Mutating a nanobody against a DUF4286 domain-containing protein

The target was a DUF4286 domain-containing protein from Flavobacteriales: MIYYNVTINIDQTVEQTWLSWMQNKHIAEVLATGLFQQARMVKIKTDQADGSTSYAVQYTADSMDDLDQYYREHAPRLREEGLQLFGDKMLAFRTELEHISDHYPQK

The starting nanobody, numbered sequentially along its chain rather than by an antibody scheme, was: QVQLVESGGGLVRTGGSLRLSCAASGSLSTDPYYKWYRQAPGLQREWIATILGEDYIRYASSVEGRFTGSRENEETVYLYLNNLEPEDTAVYYCEVFDFDESESYWGQGTQVTVSS

Structure prediction before any mutation:
């Protein structure tokens, strides 16, 4: 299992519009490719000196082959969507995470 | 349901100017966003501007400095086309995204023709 993790730094002047767009359109479009099982979106609770806020969206893929297919067939179009709306007010950092283990409290 | 109507196209000489309007009717969210596109014959549709409220307007490099977007209210946006060139000849479209419906709506387009 591979997690495609996108960390986004978003300028405060467009943050609310970006949140609405992510939750109402963009995440659904990424999931509609059929290459991801789910997405989790979180806010990063660290204050930024310039007033920007960071978020992470983690998409779950079955394999690197599925993620590589996403990169070839879908990512350019879907990334261009965000660029057309937000330009340099949205900065994205992308990492590929391999699941190792989950741990739970003992009873 | 939202309906969009573009207007303001026409025939203009090189160096001329036009104002395009995009008017939405129907039920919109309180903060929709608008995009302007154009399509010349035989080419793919080209994004040219995005309008996010009054204060943030983004342009494609091909039109930056010549085109100016503005928003009158939640239902009406403009695109001012200045210093027009024959290469700007196209059908111009607007799109609105309605957050309440999670839907995009498109107008039928308005023709801009720039003569030499």
């Amino acid at each position: 299992m591979i997690y495609y993790n996108v960390t986004i730094n978003i300028d405060q002047t467009v943050e609310q519009t970006w949140l609405s767009w992510m939750q109402n359109k963009h995440i659904a479009e990424v999931l509609a490719t059929g290459l991801f099982q789910q997405a989790r979106m979180v806010k990063i609770k660290t204050d930024q000196a310039d007033g920007s806020t960071s978020y992470a969206v983690q998409y779950t893929a079955d394999s690197m082959d599925d993620l590589d297919q996403y990169y070839r067939e879908h990512a350019p179009r879907l990334r261009e969507e965000g660029l057309q709306l937000f330009g340099d007010k949205m900065l994205a950092f992308r990492t590929e995470l391999e699941h190792i283990s989950d741990h739970y409290p003992q009873k | 349901q939202v309906q969009l109507v573009e207007s303001g196209g026409g025939l203009v000489r090189t160096g001329g100017s036009l104002r395009l309007s995009c008017a939405a009717s129907g039920s919109l969210s309180t903060d929709p966003y608008y995009k302007w596109y154009r399509q010349a014959p035989g080419l793919q549709r080209e994004w040219i501007a995005t309008i996010l409220g009054e204060d943030y307007i983004r342009y494609a490099s091909s039109v930056e400095g010549r085109f100016t977007g503005s928003r009158e209210n939640e239902e009406t946006v403009y695109l001012y086309l200045n210093n027009l060139e024959p290469e700007d000849t196209a059908v111009y479209y607007c799109e609105v995204f309605d957050f309440d419906e999670s839907e995009s709506y498109w107008g039928q387009g308005t023709q801009v023709t720039v003569s030499s």

All structures and outcomes here were computed, with each variant judged on its predicted interface and none measured in an experiment.

The first variant combined R58N in CDR2 with F99L in CDR3. The starting nanobody could not be placed reliably on the target, so the partners of Arg58 and Phe99 were unknown. The variant ranked higher and became the working design. Asn58 hydrogen-bonded to the backbone of target Leu83 and Gln84, while Leu99 lay against target Ser20 and Trp21 and made a backbone hydrogen bond to Asn24. A short amide suits exposed backbone and leucine suits an aromatic surface, so either mutation may have helped.

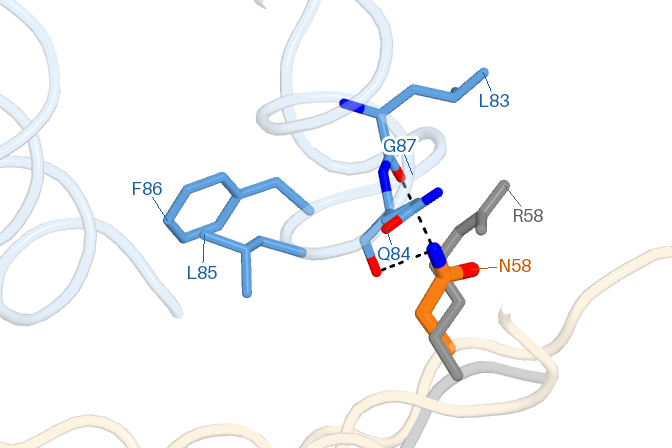
R58N near target Leu83 to Gly87, with the old side chain in gray, the new one in orange and target residues in blue. The close-ups each come from a single predicted structure, whose polar contacts are dashed; the description keeps to bonds found in a majority of the models.

Y56F removed the hydroxyl from a CDR2 tyrosine that contacted target Val14, Phe86 and Lys89 and hydrogen-bonded to the Phe86 backbone. The ranking was essentially unchanged, and Tyr56 stayed. Phe56 reached the same residues without the hydrogen bond, although nanobody Tyr33 lost contact with target Trp21. The ring apparently mattered more than its hydroxyl.

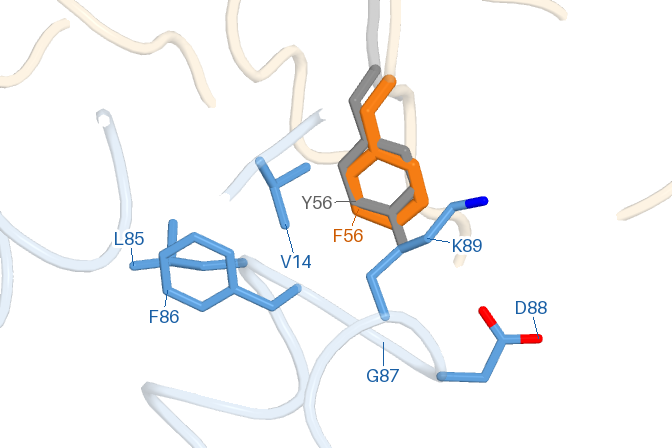
Y56F beside target Val14, Phe86 and Lys89.

P32N replaced a CDR1 proline that had no consistent contact with the target. This variant was a far better predicted binder and took over as the working design. Asn32 had no regular partner either, so contacts did not explain the gain. Proline restricts the backbone, and its removal may have let the loop position neighboring Tyr33 more favorably.

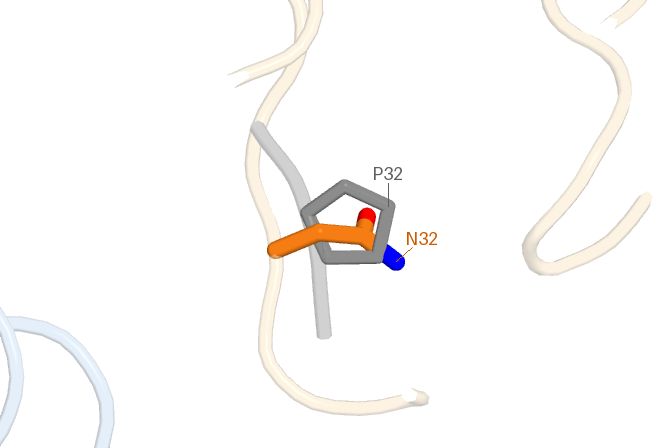
P32N, with no target residue near enough to show.

In CDR2, T50D altered a threonine that hydrogen-bonded to the backbone of target Gln84 and rested against Leu85. The variant ranked far lower and was discarded. It no longer had a dependable position on the target. Burying a charged carboxylate beside a leucine is costly, and aspartate ordinarily cannot donate a hydrogen bond as threonine does; either could account for the loss.

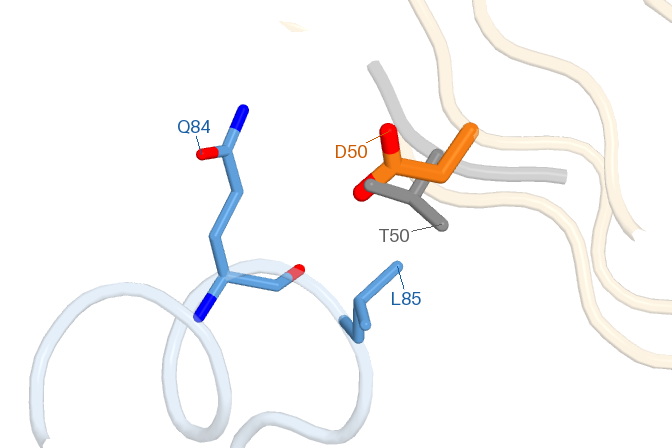
T50D next to target Gln84 and Leu85.

The next variant paired Y33F in CDR1 with F97R in CDR3. Tyr33 had contacted target Trp21 and Leu85, and Phe97 had lain against target Lys25. The pair made a much poorer predicted binder and was dropped. Its placement was too uncertain to assign contacts. Arginine may have been repelled by Lys25, though the missing tyrosine hydroxyl could also have contributed.

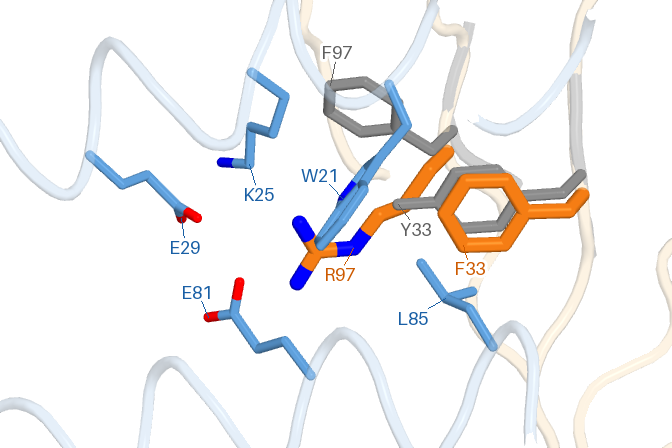
Y33F and F97R with target Trp21, Lys25 and Leu85.

Y33W enlarged the same CDR1 ring, and the accompanying L99R replaced the leucine that covered target Ser20 and Trp21. This variant also fell far below the working design, with no reliable docking. Tryptophan may have crowded the space by target Trp21 and Leu85, or arginine may have brought charge to a patch better served by hydrocarbon.

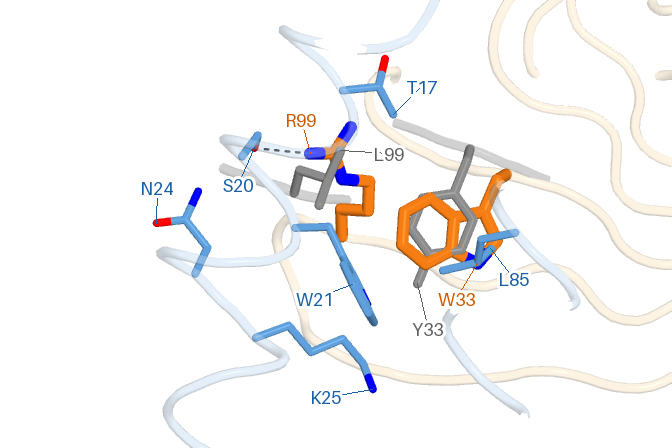
L99R and Y33W around target Ser20, Trp21 and Leu85.

Y33L and Y56I exchanged both tyrosines for aliphatic residues, the former at target Trp21 and Leu85 and the latter at Val14, Phe86 and Lys89. The result ranked much lower and was set aside. No well-defined complex emerged. Both replacements were hydrophobic, which suggested that at least one site also needed the reach or flat face of a ring.

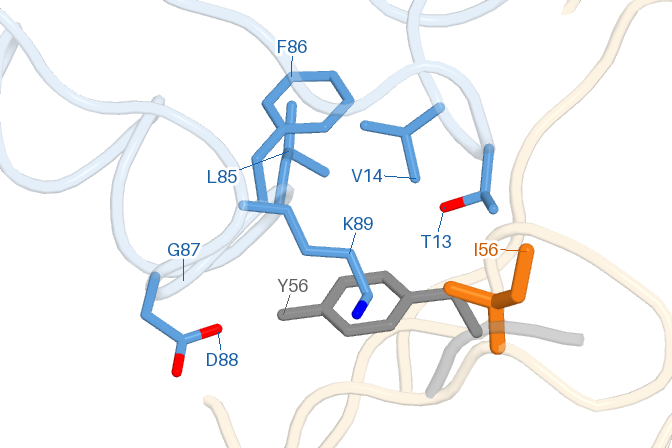
Y56I among target Val14, Phe86 and Lys89.

Y33L appeared again with T50I and F97N. Tyr33 and Thr50 had shared target Leu85, Thr50 had also bonded to the Gln84 backbone, and Phe97 had contacted target Lys25. This was a far poorer predicted binder, and the working design stood. The binding arrangement became uncertain, plausibly because two rings and the threonine hydroxyl disappeared together, although their separate costs were unknown.

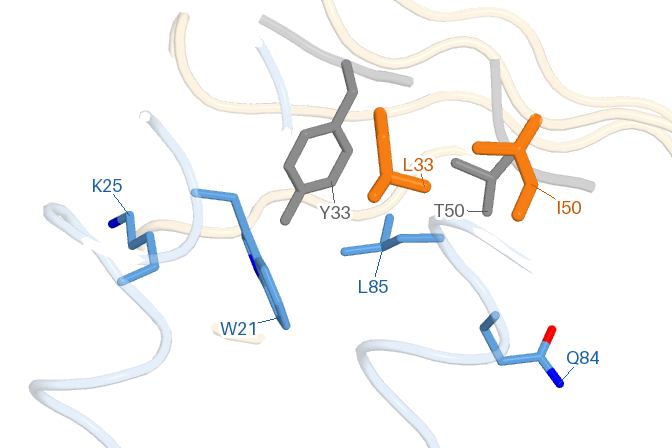
T50I and Y33L near target Trp21, Gln84 and Leu85.

Another variant joined T50I to the CDR3 mutations L99N and D100Q. Thr50 had engaged target Gln84 and Leu85, Leu99 had covered Ser20 and Trp21, and Asp100 had only grazed Asn24. The combination ranked far lower and was not kept. It too lacked a trustworthy placement. Isoleucine could not supply the side-chain hydrogen bond, and asparagine offered little nonpolar surface to target Trp21, making these the likelier causes.

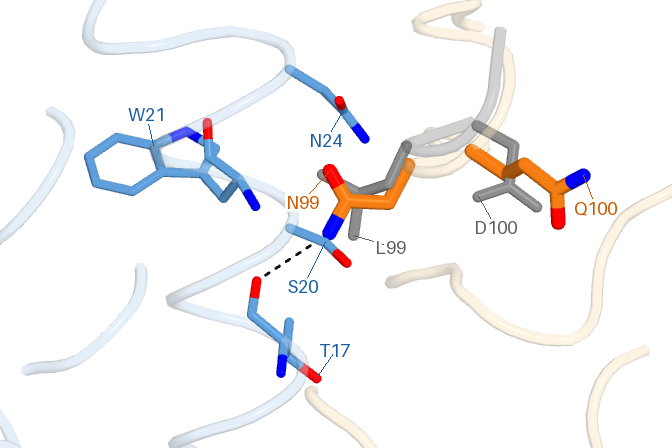
L99N and D100Q by target Ser20, Trp21 and Asn24.

G53T added a side chain at a CDR2 position without a steady partner, while F97Y added a hydroxyl to the ring against target Lys25. The variant was a better predicted binder, and both mutations entered the working design. Thr53 brushed target Thr13 and Thr17, Tyr97 remained against Lys25, and nanobody Tyr33 gained a hydrogen bond to that lysine. A closer fit around Lys25 may have helped, but neither mutation could be credited alone.

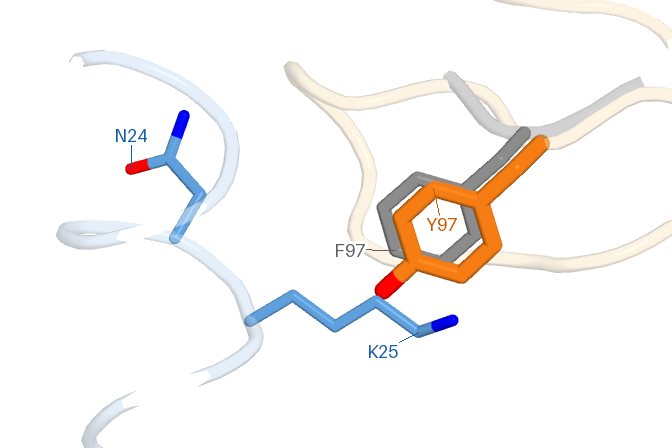
F97Y beside target Asn24 and Lys25.

L52I and N58R both fell in CDR2. Leu52 had contacted target Val14, Thr17, Leu85 and Phe86, and Asn58 had bonded to the Leu83 and Gln84 backbone. Together they ranked far lower and were rejected. Ile52 kept Thr17 and Leu85 but lost Val14 and Phe86. Arg58, the starting residue, kept the Leu83 bond, lost the one to Gln84 and lay against Phe86 and Gly87. Isoleucine's branching nearer the backbone and arginine's length may each have spoiled a close fit.

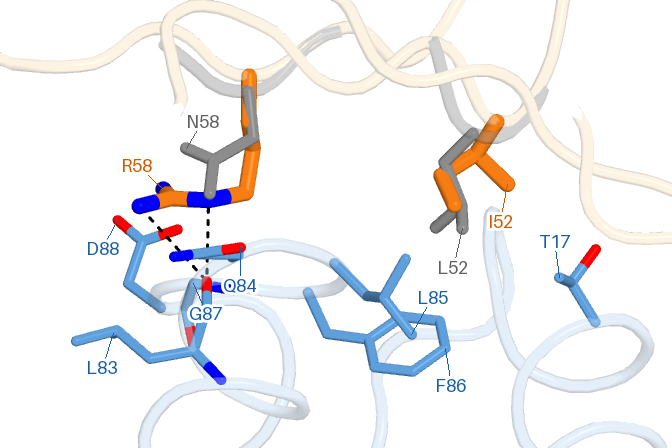
N58R and L52I near target Thr17 and Leu83 to Gly87.

T50S, Y56W and L99V each preserved a residue's general character while changing its size. Thr50 had met target Gln84 and Leu85, Tyr56 had met Val14, Phe86 and Lys89, and Leu99 had met Ser20 and Trp21. The variant was a much poorer predicted binder and went no further. Ser50 retained threonine's contacts, and Trp56 kept its neighbors but bonded to the backbone of Leu85 instead of Phe86. Val99 touched Ser20 and Asn24 but not Trp21, and nanobody Leu52 lost target Val14. These lost hydrophobic contacts offered a likely explanation.

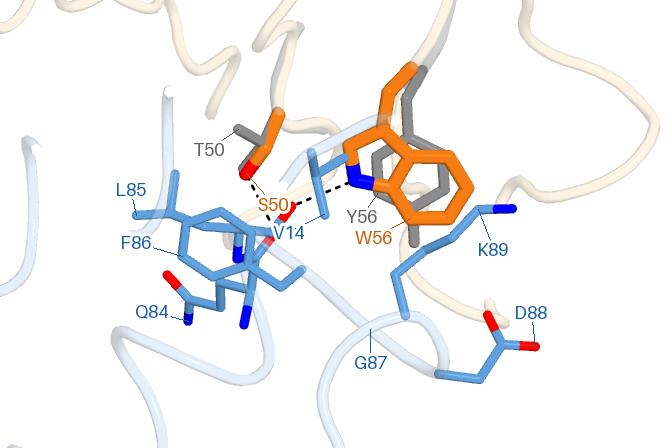
Y56W and T50S with target Val14, Gln84, Leu85, Phe86 and Lys89.

Y33I replaced the tyrosine that touched target Trp21 and Leu85 and now bonded to Lys25, while L52P replaced the leucine spanning Val14, Thr17, Leu85 and Phe86. The pair ranked far below the working design, which was retained. Ile33 reached only Thr17 and Leu85, Pro52 reached only Phe86, and nanobody Lys35 lost contact with target Leu85. The smaller side chains probably left much of the hydrophobic patch uncovered.

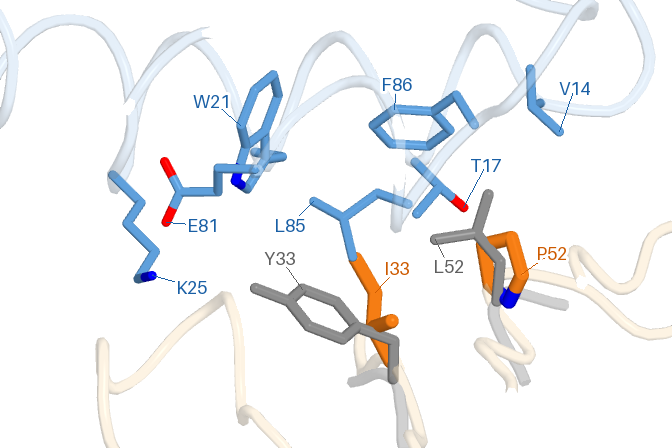
Y33I and L52P amid target Val14, Thr17, Trp21, Lys25, Leu85 and Phe86.

Y56F was then made in the updated working design, where Tyr56 still contacted target Val14, Phe86 and Lys89 and bonded to the Phe86 backbone. It ranked about level, so tyrosine remained. As before, the ring kept its partners, the hydrogen bond vanished and nanobody Tyr33 lost target Trp21. The hydroxyl again seemed dispensable.

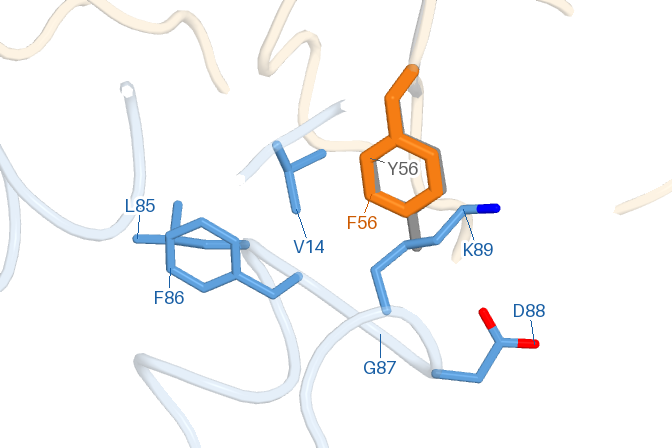
Y56F against target Val14, Phe86 and Lys89.

D31F, L52Y and Y97F involved all three CDRs. Asp31 had hydrogen-bonded to target Ser20, Leu52 had filled the patch between Val14 and Phe86, and Tyr97 had contacted Lys25. The variant ranked much lower and was abandoned. It had no convincing position on the target. Phe97 had been tolerated earlier, so the loss of aspartate's hydrogen bond or excess bulk at position 52 seemed more likely to be responsible.

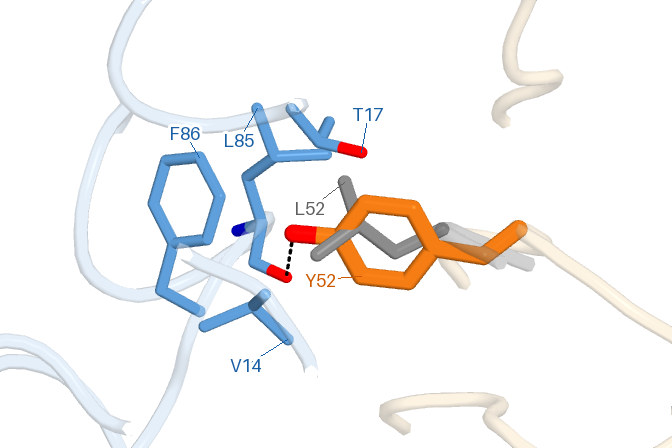
L52Y facing target Val14, Thr17, Leu85 and Phe86.

Y34F in CDR1, I57S in CDR2 and D100S in CDR3 changed residues that had no persistent target contact in the working design. This variant ranked higher, and all three mutations were carried forward. None of the new residues had a steady partner either, leaving the gain unexplained by their contacts. An indirect effect on loop shape or charge was possible.

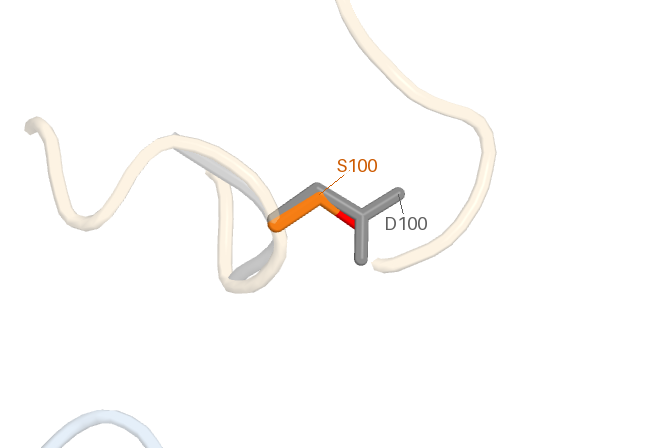
D100S, with no target residue close enough to appear.

That variant was the best overall, a far better predicted binder than the starting nanobody, with a confidently modelled interface. It carried P32N, Y34F, G53T, I57S, R58N, F97Y, F99L and D100S: QVQLVESGGGLVRTGGSLRLSCAASGSLSTDNYFKWYRQAPGLQREWIATILTEDYSNYASSVEGRFTGSRENEETVYLYLNNLEPEDTAVYYCEVYDLSESESYWGQGTQVTVSS

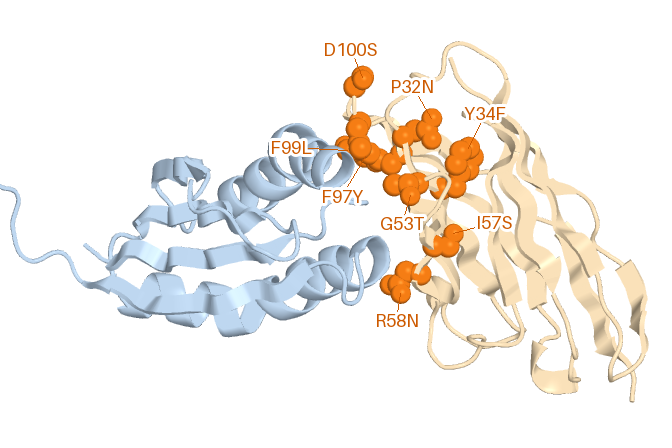
The final complex, with the target in pale blue, the nanobody in pale orange and the mutated side chains as orange spheres.

The predictions favored a binder that covered the target's hydrophobic surface with closely fitted side chains. These were tyrosine at nanobody position 33 for target Trp21, Leu85 and Lys25, leucine at 52 for Val14, Thr17, Leu85 and Phe86, and leucine at 99 for Ser20 and Trp21. Aromatic rings suited position 56, where tyrosine and phenylalanine ranked alike, and position 97 against target Lys25.

Small polar residues supplied hydrogen bonds: nanobody Thr50 and Asn58 to the target backbone around Leu83 and Gln84, Asp31 to Ser20, and Ser102 to the Asn24 backbone. Nanobody Lys35 and framework Trp47 also engaged target Gln84. The predictions disfavored proline at 32 and aspartate at 50. Less certainly, because the mutations came in groups, they argued against replacing Tyr33, reshaping Leu52 or Leu99, and placing arginine at 58, 97 or 99.